# Heavy-chain swaps in an antibody against azurin

Azurin is a small bacterial copper protein that carries electrons.

Target sequence: MNIIILFLSAFLSFSTATNPGTNVATEITVEANDRMQFDTKEISVKAGEKITLTLKHVGKLPKQAMGHNWVLLKEGVVVKDFAMEAMKAKDNDYLPKDSKDVIVATELLGGGETDTITFEAPAKGTYTFICTFPGHYGIMQGTFVVS

The binder was an antibody Fv with a heavy chain (HC) and a light chain (LC), each numbered sequentially rather than by an antibody scheme.

Starting design: VH: QVQLVQSGAEVKKPGASVKVSCKASGYYFNAYRISWVRQAPGQGLEWMGVIRPEDETKYAQKLQGRVTMTTDTSTSTAYMELRSLRSDDTAVYYCARVSHKDQTVWGQGTTVTVSS VL: DIQMTQSPSSLSASVGDRVTITCRASEDIEDKLSWYQQKPGKAPKLLIYAADKLSTGVPSRFSGSGSGTDFTLTISSLQPEDFATYYCQQNYIGYTFGQGTKLEIK

The two are predicted to dock like this:
Amino acid sequence: MNIIILFLSAFLSFSTATNPGTNVATEITVEANDRMQFDTKEISVKAGEKITLTLKHVGKLPKQAMGHNWVLLKEGVVVKDFAMEAMKAKDNDYLPKDSKDVIVATELLGGGETDTITFEAPAKGTYTFICTFPGHYGIMQGTFVVS
Amino acid sequence: QVQLVQSGAEVKKPGASVKVSCKASGYYFNAYRISWVRQAPGQGLEWMGVIRPEDETKYAQKLQGRVTMTTDTSTSTAYMELRSLRSDDTAVYYCARVSHKDQTVWGQGTTVTVSS
Amino acid sequence: DIQMTQSPSSLSASVGDRVTITCRASEDIEDKLSWYQQKPGKAPKLLIYAADKLSTGVPSRFSGSGSGTDFTLTISSLQPEDFATYYCQQNYIGYTFGQGTKLEIK
Repeated sequence: MNIIILFLSAFLSFSTATNPGTNVATEITVEANDRMQFDTKEISVKAGEKITLTLKHVGKLPKQAMGHNWVLLKEGVVVKDFAMEAMKAKDNDYLPKDSKDVIVATELLGGGETDTITFEAPAKGTYTFICTFPGHYGIMQGTFVVS
Repeated sequence: QVQLVQSGAEVKKPGASVKVSCKASGYYFNAYRISWVRQAPGQGLEWMGVIRPEDETKYAQKLQGRVTMTTDTSTSTAYMELRSLRSDDTAVYYCARVSHKDQTVWGQGTTVTVSS
Repeated sequence: DIQMTQSPSSLSASVGDRVTITCRASEDIEDKLSWYQQKPGKAPKLLIYAADKLSTGVPSRFSGSGSGTDFTLTISSLQPEDFATYYCQQNYIGYTFGQGTKLEIK
């Protein structure tokens, strides 16, 4: 019963449209919940795509207790080291000030909130996305593959 | 604490340009939109446009072609430039941070006076 | 751009009165409407978001309603501090304001 519900949530978030042109938008929705989970572990896009990503916090807990962002890191970033620095940055939405390791980030969300970002896919490679709210990155991470 | 501090008052002649700065602190600048709003003396609020660093920029249709909004993420500063100034551009210019669609934190305002 | 038409443009009322201000959008904006209060010489202050939700610290005498194209701000019992100018704003596409409603003491 619970496993079926989790699969349905993951299925709804696994909808990447592959487009042939460099200026065609790809729309992605990522859900984050009160159990510290993203509903997907992998996102695949093509180099040169324009990406519109929506993060939905589908939980009920407030930002101060169960905050979520979606943060795309540059290739080669040591995720644990970055996340440990990020958790110290409470006054900067748990992102290091002037960080050169972040490609793009959403707002930090509480339950029921959403944010939509638009960016161009980075160079071909494999990237990590995480939530930087303290304690979340171990579960709330996945891969962003640009081919 | 989220804070927006704007540049000081300016006096300009018709035909000139003005560039107002808005320095942000207390949040991750790159993740949030900045909206620009002006208010002519005795008049209502007029939305000018919105910018999100490295995302999209949208200008009010009335100002399209005369306004440019930019950001400098290294200084957490947003800029609004209005060109080909006319006397009816005399107003107080505000920046505001957009959080979840709402303008909850505002700068102190910058008075721009356009006179011959 | 989405046009916001606000009514009335001004209104005189007494302390204790119930007042209603309306706002109409030129197209369907769902619940993406906010209400702001502005006092002279100050930046606007958010009162209502998502058509009917009170912003933090706003007194419960303020309420909002509506969806789609027609929206209403109600103040159930005016207080001396409520005499100000009120603006609706859509945040569906862009952030356009209504023309404002000046609420004056009678």

The site ran from azurin's loop around N92, D93 and L95, past E107, to a strand bearing E113 through T118. CDR-H1 lay against the loop and reached the strand, CDR-H2 followed the strand, and CDR-H3 sat by E107. Below, binder residues carry a chain label, and unlabelled residues belong to azurin.

All structures and binding effects here were computed, and however plausible, none was measured.

## 1. HC Y28L

Swapping HC Y28 in CDR-H1 for leucine gave a predicted loss against the starting design. The tyrosine had rested against N92 and L95, with a backbone hydrogen bond to D93. Leucine lay against L95 and V102 in a shifted pose, where HC G26 gained a backbone hydrogen bond to N92 and HC H100 stopped packing against E113. The cost may have come from this rearrangement as much as from the smaller side chain.

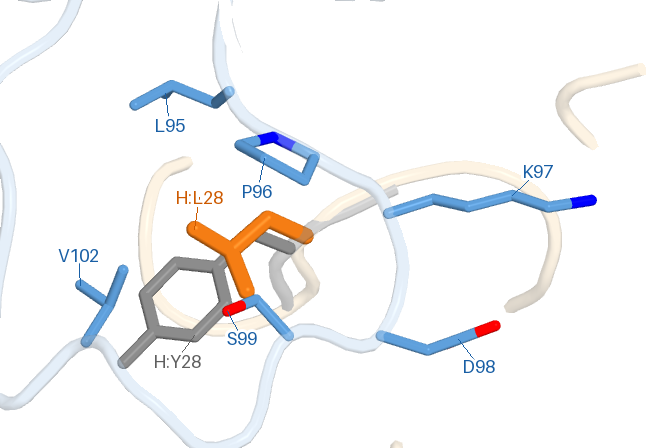
HC Y28L near L95, K97 and V102, with the old binder laid onto the new pose, the old side chain gray, the new one orange and azurin's residues blue. Only one of the repeated predictions is pictured each time, with dashes for its possible hydrogen bonds; the discussion ignores those that don't recur across predictions.

## 2. HC A31V and E54A

With HC A31V in CDR-H1 and HC E54A in CDR-H2, predicted affinity rose. HC A31 had only grazed A105, T106, E107 and D115, whereas the larger, branched valine settled against L95, A105 and E107. HC position 54 just brushed T118 both before and after. Better nonpolar filling is a plausible cause, though shedding a negative charge near an acidic surface may also have helped, and the swaps were not separated. Both were carried forward.

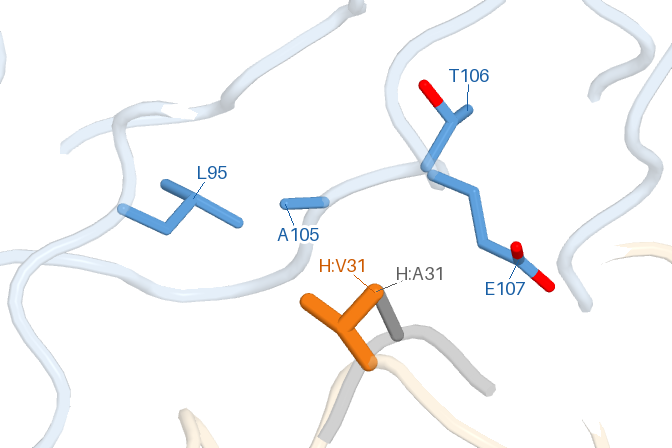
HC A31V beside L95, A105, T106 and E107.

## 3. HC Y27N and Y28S

The CDR-H1 pair HC Y27N and Y28S made the modelled interaction much weaker than in the best design so far. HC Y28 had by now been lying against L95, K97 and V102, and serine traded that packing for a backbone hydrogen bond to N92. HC position 27 stayed peripheral, skimming D91 and N92 instead of N92 and K97.

The pose moved, and HC V31 left A105. HC R52 switched its hydrogen bond from the backbone of T116 to that of A105, while HC E56 formed a backbone-to-backbone bond with T118. The new polar contacts apparently could not replace the lost packing.

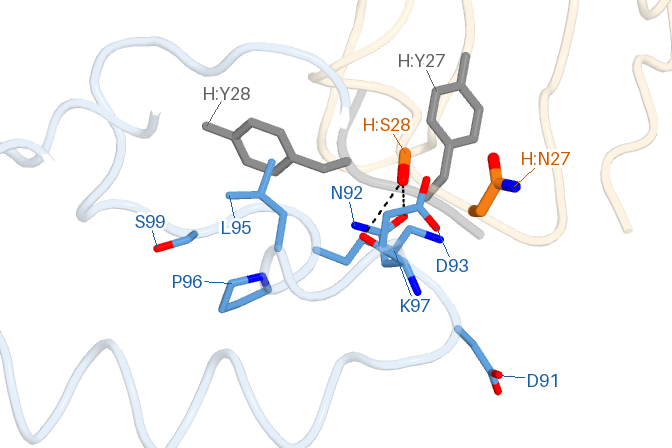
HC Y27N and Y28S near D91, N92, L95 and K97.

## 4. HC Y28W and R52W

Tryptophans at HC Y28 and at HC R52 in CDR-H2 left the antibody far less likely to bind, by the model. No reliable pose emerged, so the new contacts were unknown. The arginine had formed a salt bridge with D115 and a hydrogen bond to the T116 backbone. Tryptophan cannot supply that charge, and its bulk might also have crowded the loop near L95.

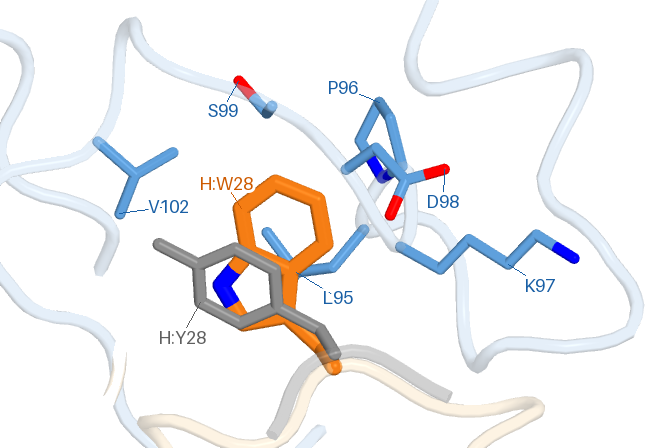
HC Y28W near L95, K97 and V102, with the variant laid onto the earlier design's pose.

## 5. HC Y28I

Predicted affinity fell with HC Y28I. Isoleucine kept the tyrosine's contact with V102 but not those with L95 and K97, and HC H100 lost a hydrogen bond to E113. Branching close to the backbone may have made isoleucine an awkward fit along this loop.

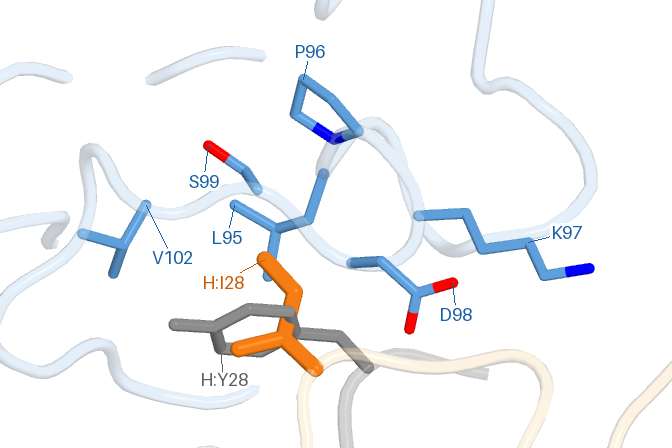
HC Y28I beside L95, K97 and V102.

## 6. HC D55Y

HC D55Y in CDR-H2 produced a large predicted loss. Aspartate had both touched T118 and hydrogen-bonded to its backbone, while tyrosine kept only the packing. This suggested that a short hydrogen-bond acceptor suited the strand better than a large ring.

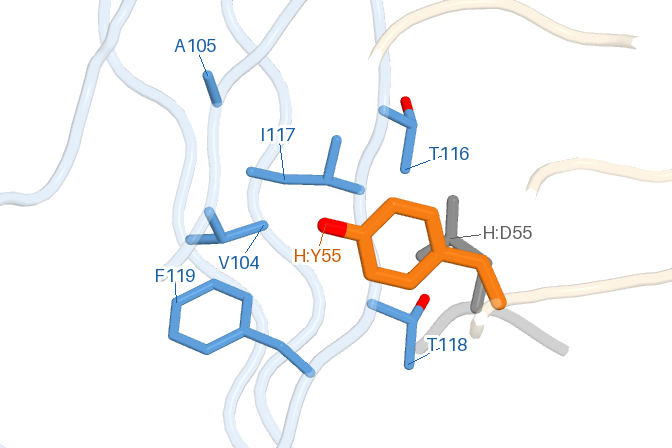
HC D55Y beside T116, I117, T118 and F119.

## 7. HC Y28G and D55V

When HC Y28G was combined with HC D55V, predicted affinity fell steeply. The complex could not be placed with confidence. Glycine left no side chain to meet L95, K97 and V102, and valine had no polar group to bond with T118. Either change could have been responsible.

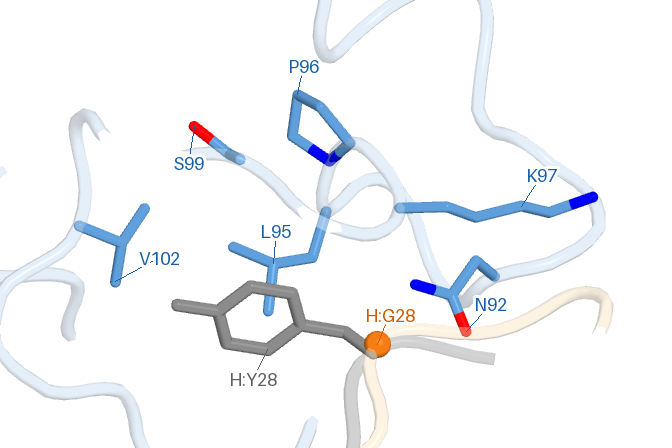
HC Y28G near L95, K97 and V102.

## 8. HC V31D and D55E

HC V31D with HC D55E made the modelled interaction far weaker, and the pose was uncertain. Aspartate put a negative charge where valine had met L95, A105 and the acidic E107, which could have caused repulsion. Glutamate preserved the charge of HC D55 but added length, possibly spoiling the bond to T118.

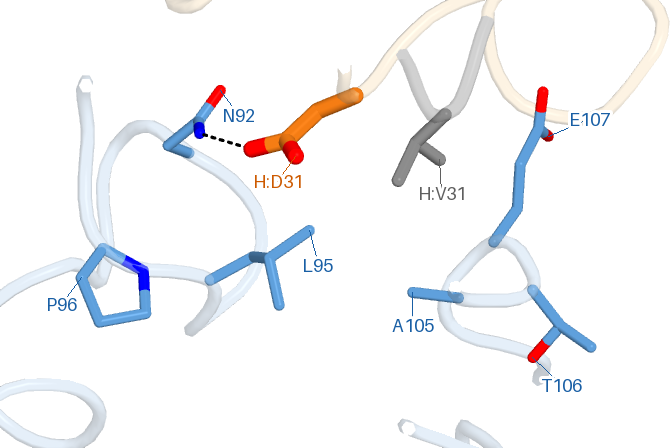
HC V31D near L95, A105 and E107.

## 9. HC R52H and D55F

Two CDR-H2 swaps, HC R52H and D55F, brought a large predicted loss and no dependable pose. Histidine is shorter than arginine and mostly neutral, making it a poor substitute opposite D115. Phenylalanine could not offer the aspartate's hydrogen bond to T118, so the pair probably loosened the hold on the strand.

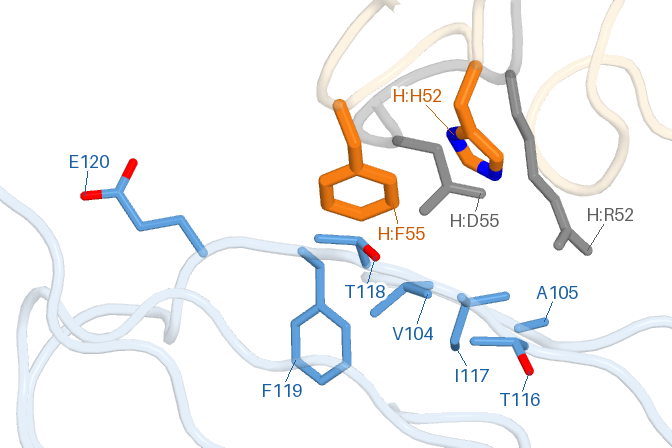
HC R52H and D55F near T116, I117 and T118.

## 10. HC R52M

HC R52M alone made binding much less likely, by the model, and left the pose unresolved. Methionine is long and flexible like arginine, but lacks the charged, hydrogen-donating tip that had engaged D115 and the T116 backbone. Reach alone seemed insufficient here.

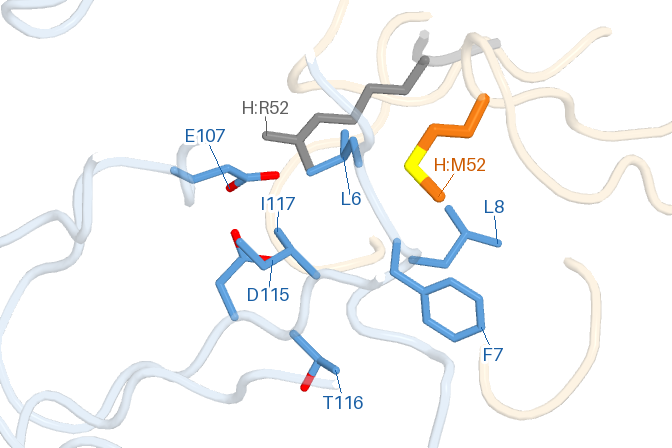
HC R52M with azurin residues including E107, D115, T116 and I117.

## 11. HC Y32H

Predicted affinity was essentially unchanged by HC Y32H in CDR-H1. Histidine still lay against E107 but lacked the tyrosine's hydrogen bond to D93, which suggested that this bond contributed little. The best design so far kept its tyrosine.

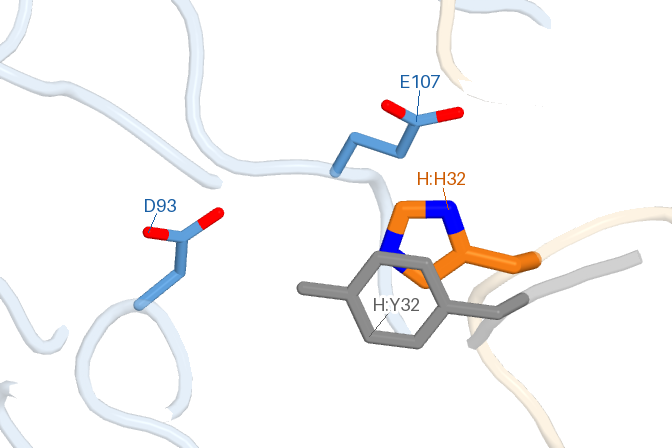
HC Y32H beside D93 and E107.

## 12. HC V31N and R33Y

The modelled interaction weakened sharply with HC V31N and R33Y, both in CDR-H1. No trustworthy pose was found. Like HC R52, HC R33 had paired with D115 and hydrogen-bonded to the T116 backbone. Tyrosine removed that charge, while asparagine brought a polar group to the valine's spot beside L95 and A105. Their separate costs were unknown.

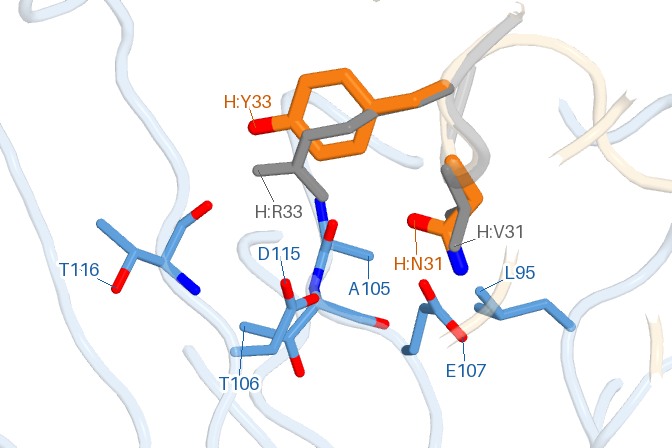
HC V31N and R33Y near L95, E107, D115 and T116, with the variant laid onto the earlier design's pose.

## 13. HC Y28L

HC Y28L, now made alongside HC A31V and E54A, gave a predicted gain. Of the tyrosine's partners L95, K97 and V102, leucine retained only V102, and HC V31 lost its packing against A105. These contacts did not explain the improvement. The same swap had been a predicted loss in trial 1, so its effect appeared to depend on the surrounding sequence. It was carried forward.

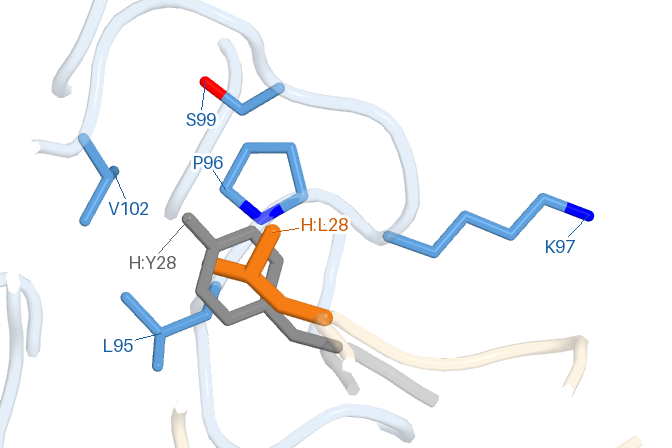
HC Y28L beside L95, P96, K97 and V102.

## 14. HC V31S and R52H

Against the new best design so far, HC V31S with HC R52H lowered predicted affinity greatly. The antibody took a different pose. Serine hydrogen-bonded to the A105 backbone in place of valine's packing against L95 and E107. Histidine bonded to the T118 backbone, giving up arginine's links to D115 and T116. The new bonds seemed a poor exchange for nonpolar contact and a salt bridge.

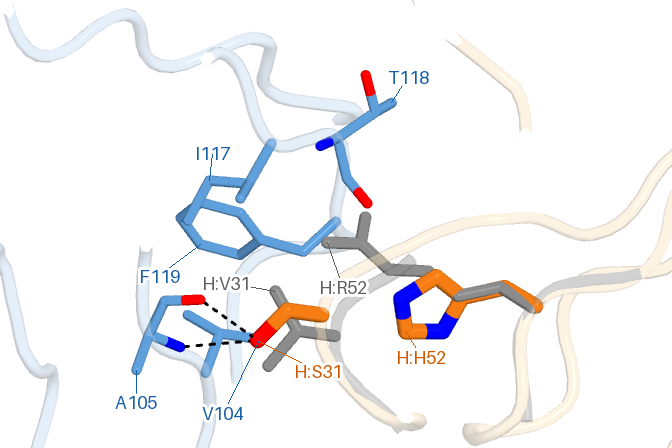
HC V31S and R52H near A105, I117 and T118, with the old binder laid onto the new pose.

## 15. HC T57M and H100L

HC T57M in CDR-H2 and HC H100L in CDR-H3 together strengthened the modelled interaction. Neither residue at HC position 57 made lasting contact with azurin. HC H100 had been touching K63 and hydrogen-bonding to it and to the L108 backbone. Leucine gave up those contacts, kept the backbone hydrogen bond to E107, and packed against that residue, plausibly along its nonpolar stem. HC G26 also gained a backbone hydrogen bond to N92. Neither swap was tested alone, and both were kept.

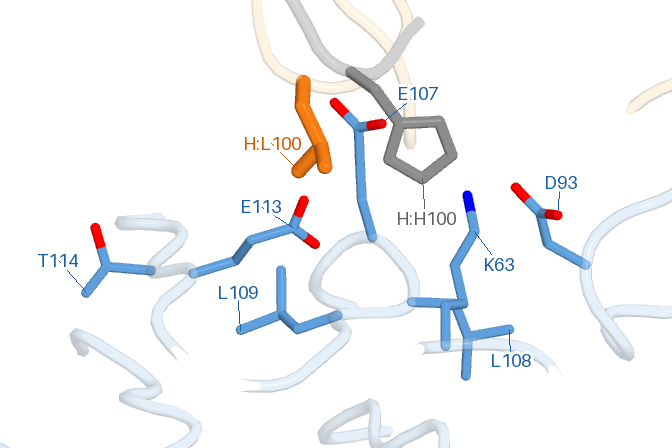
HC H100L near K63, E107, L108 and L109.

## The final design

The best design overall came from trial 15 and carried HC Y28L, A31V, E54A, T57M and H100L, with the LC unchanged.

Final design: VH: QVQLVQSGAEVKKPGASVKVSCKASGYLFNVYRISWVRQAPGQGLEWMGVIRPADEMKYAQKLQGRVTMTTDTSTSTAYMELRSLRSDDTAVYYCARVSLKDQTVWGQGTTVTVSS VL: DIQMTQSPSSLSASVGDRVTITCRASEDIEDKLSWYQQKPGKAPKLLIYAADKLSTGVPSRFSGSGSGTDFTLTISSLQPEDFATYYCQQNYIGYTFGQGTKLEIK

Its predicted affinity was far above that of the start, and its interface was modelled with confidence. HC L28 lay against P96, K97 and V102, HC D55 hydrogen-bonded to T118, and HC E56 formed a salt bridge with K50.

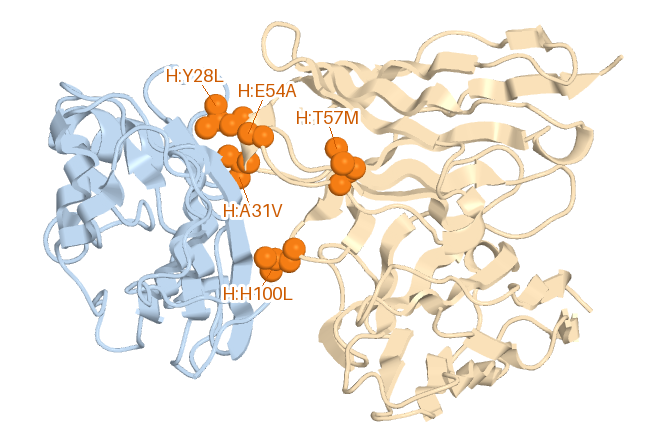
The final complex, with azurin pale blue, the binder pale orange and side chains that differ from the start as orange spheres.

## What azurin wanted from a binder

Along the strand, the predictions favored arginines at HC 33 and 52, facing D115 and the T116 backbone, and a short acceptor, aspartate, at HC 55 beside T118. Every variant that altered one of these suffered a large predicted loss, although only HC R52M and D55Y were tested alone.

Toward the loops, the predictions favored medium-sized nonpolar side chains: valine at HC 31 by L95 and E107, leucine at HC 100 against E107, and leucine at HC 28 by V102. The first two arrived with partner swaps, and the third helped only in the later background. HC 32 accepted either tyrosine or histidine.

The changes to avoid, by the model, were removing the positive charges facing D115 and putting a bulky ring at HC 55. Isoleucine at HC 28 was also disfavored, as were, on the evidence of paired swaps only, polar or acidic residues at HC 31 and glycine, serine or tryptophan at HC 28.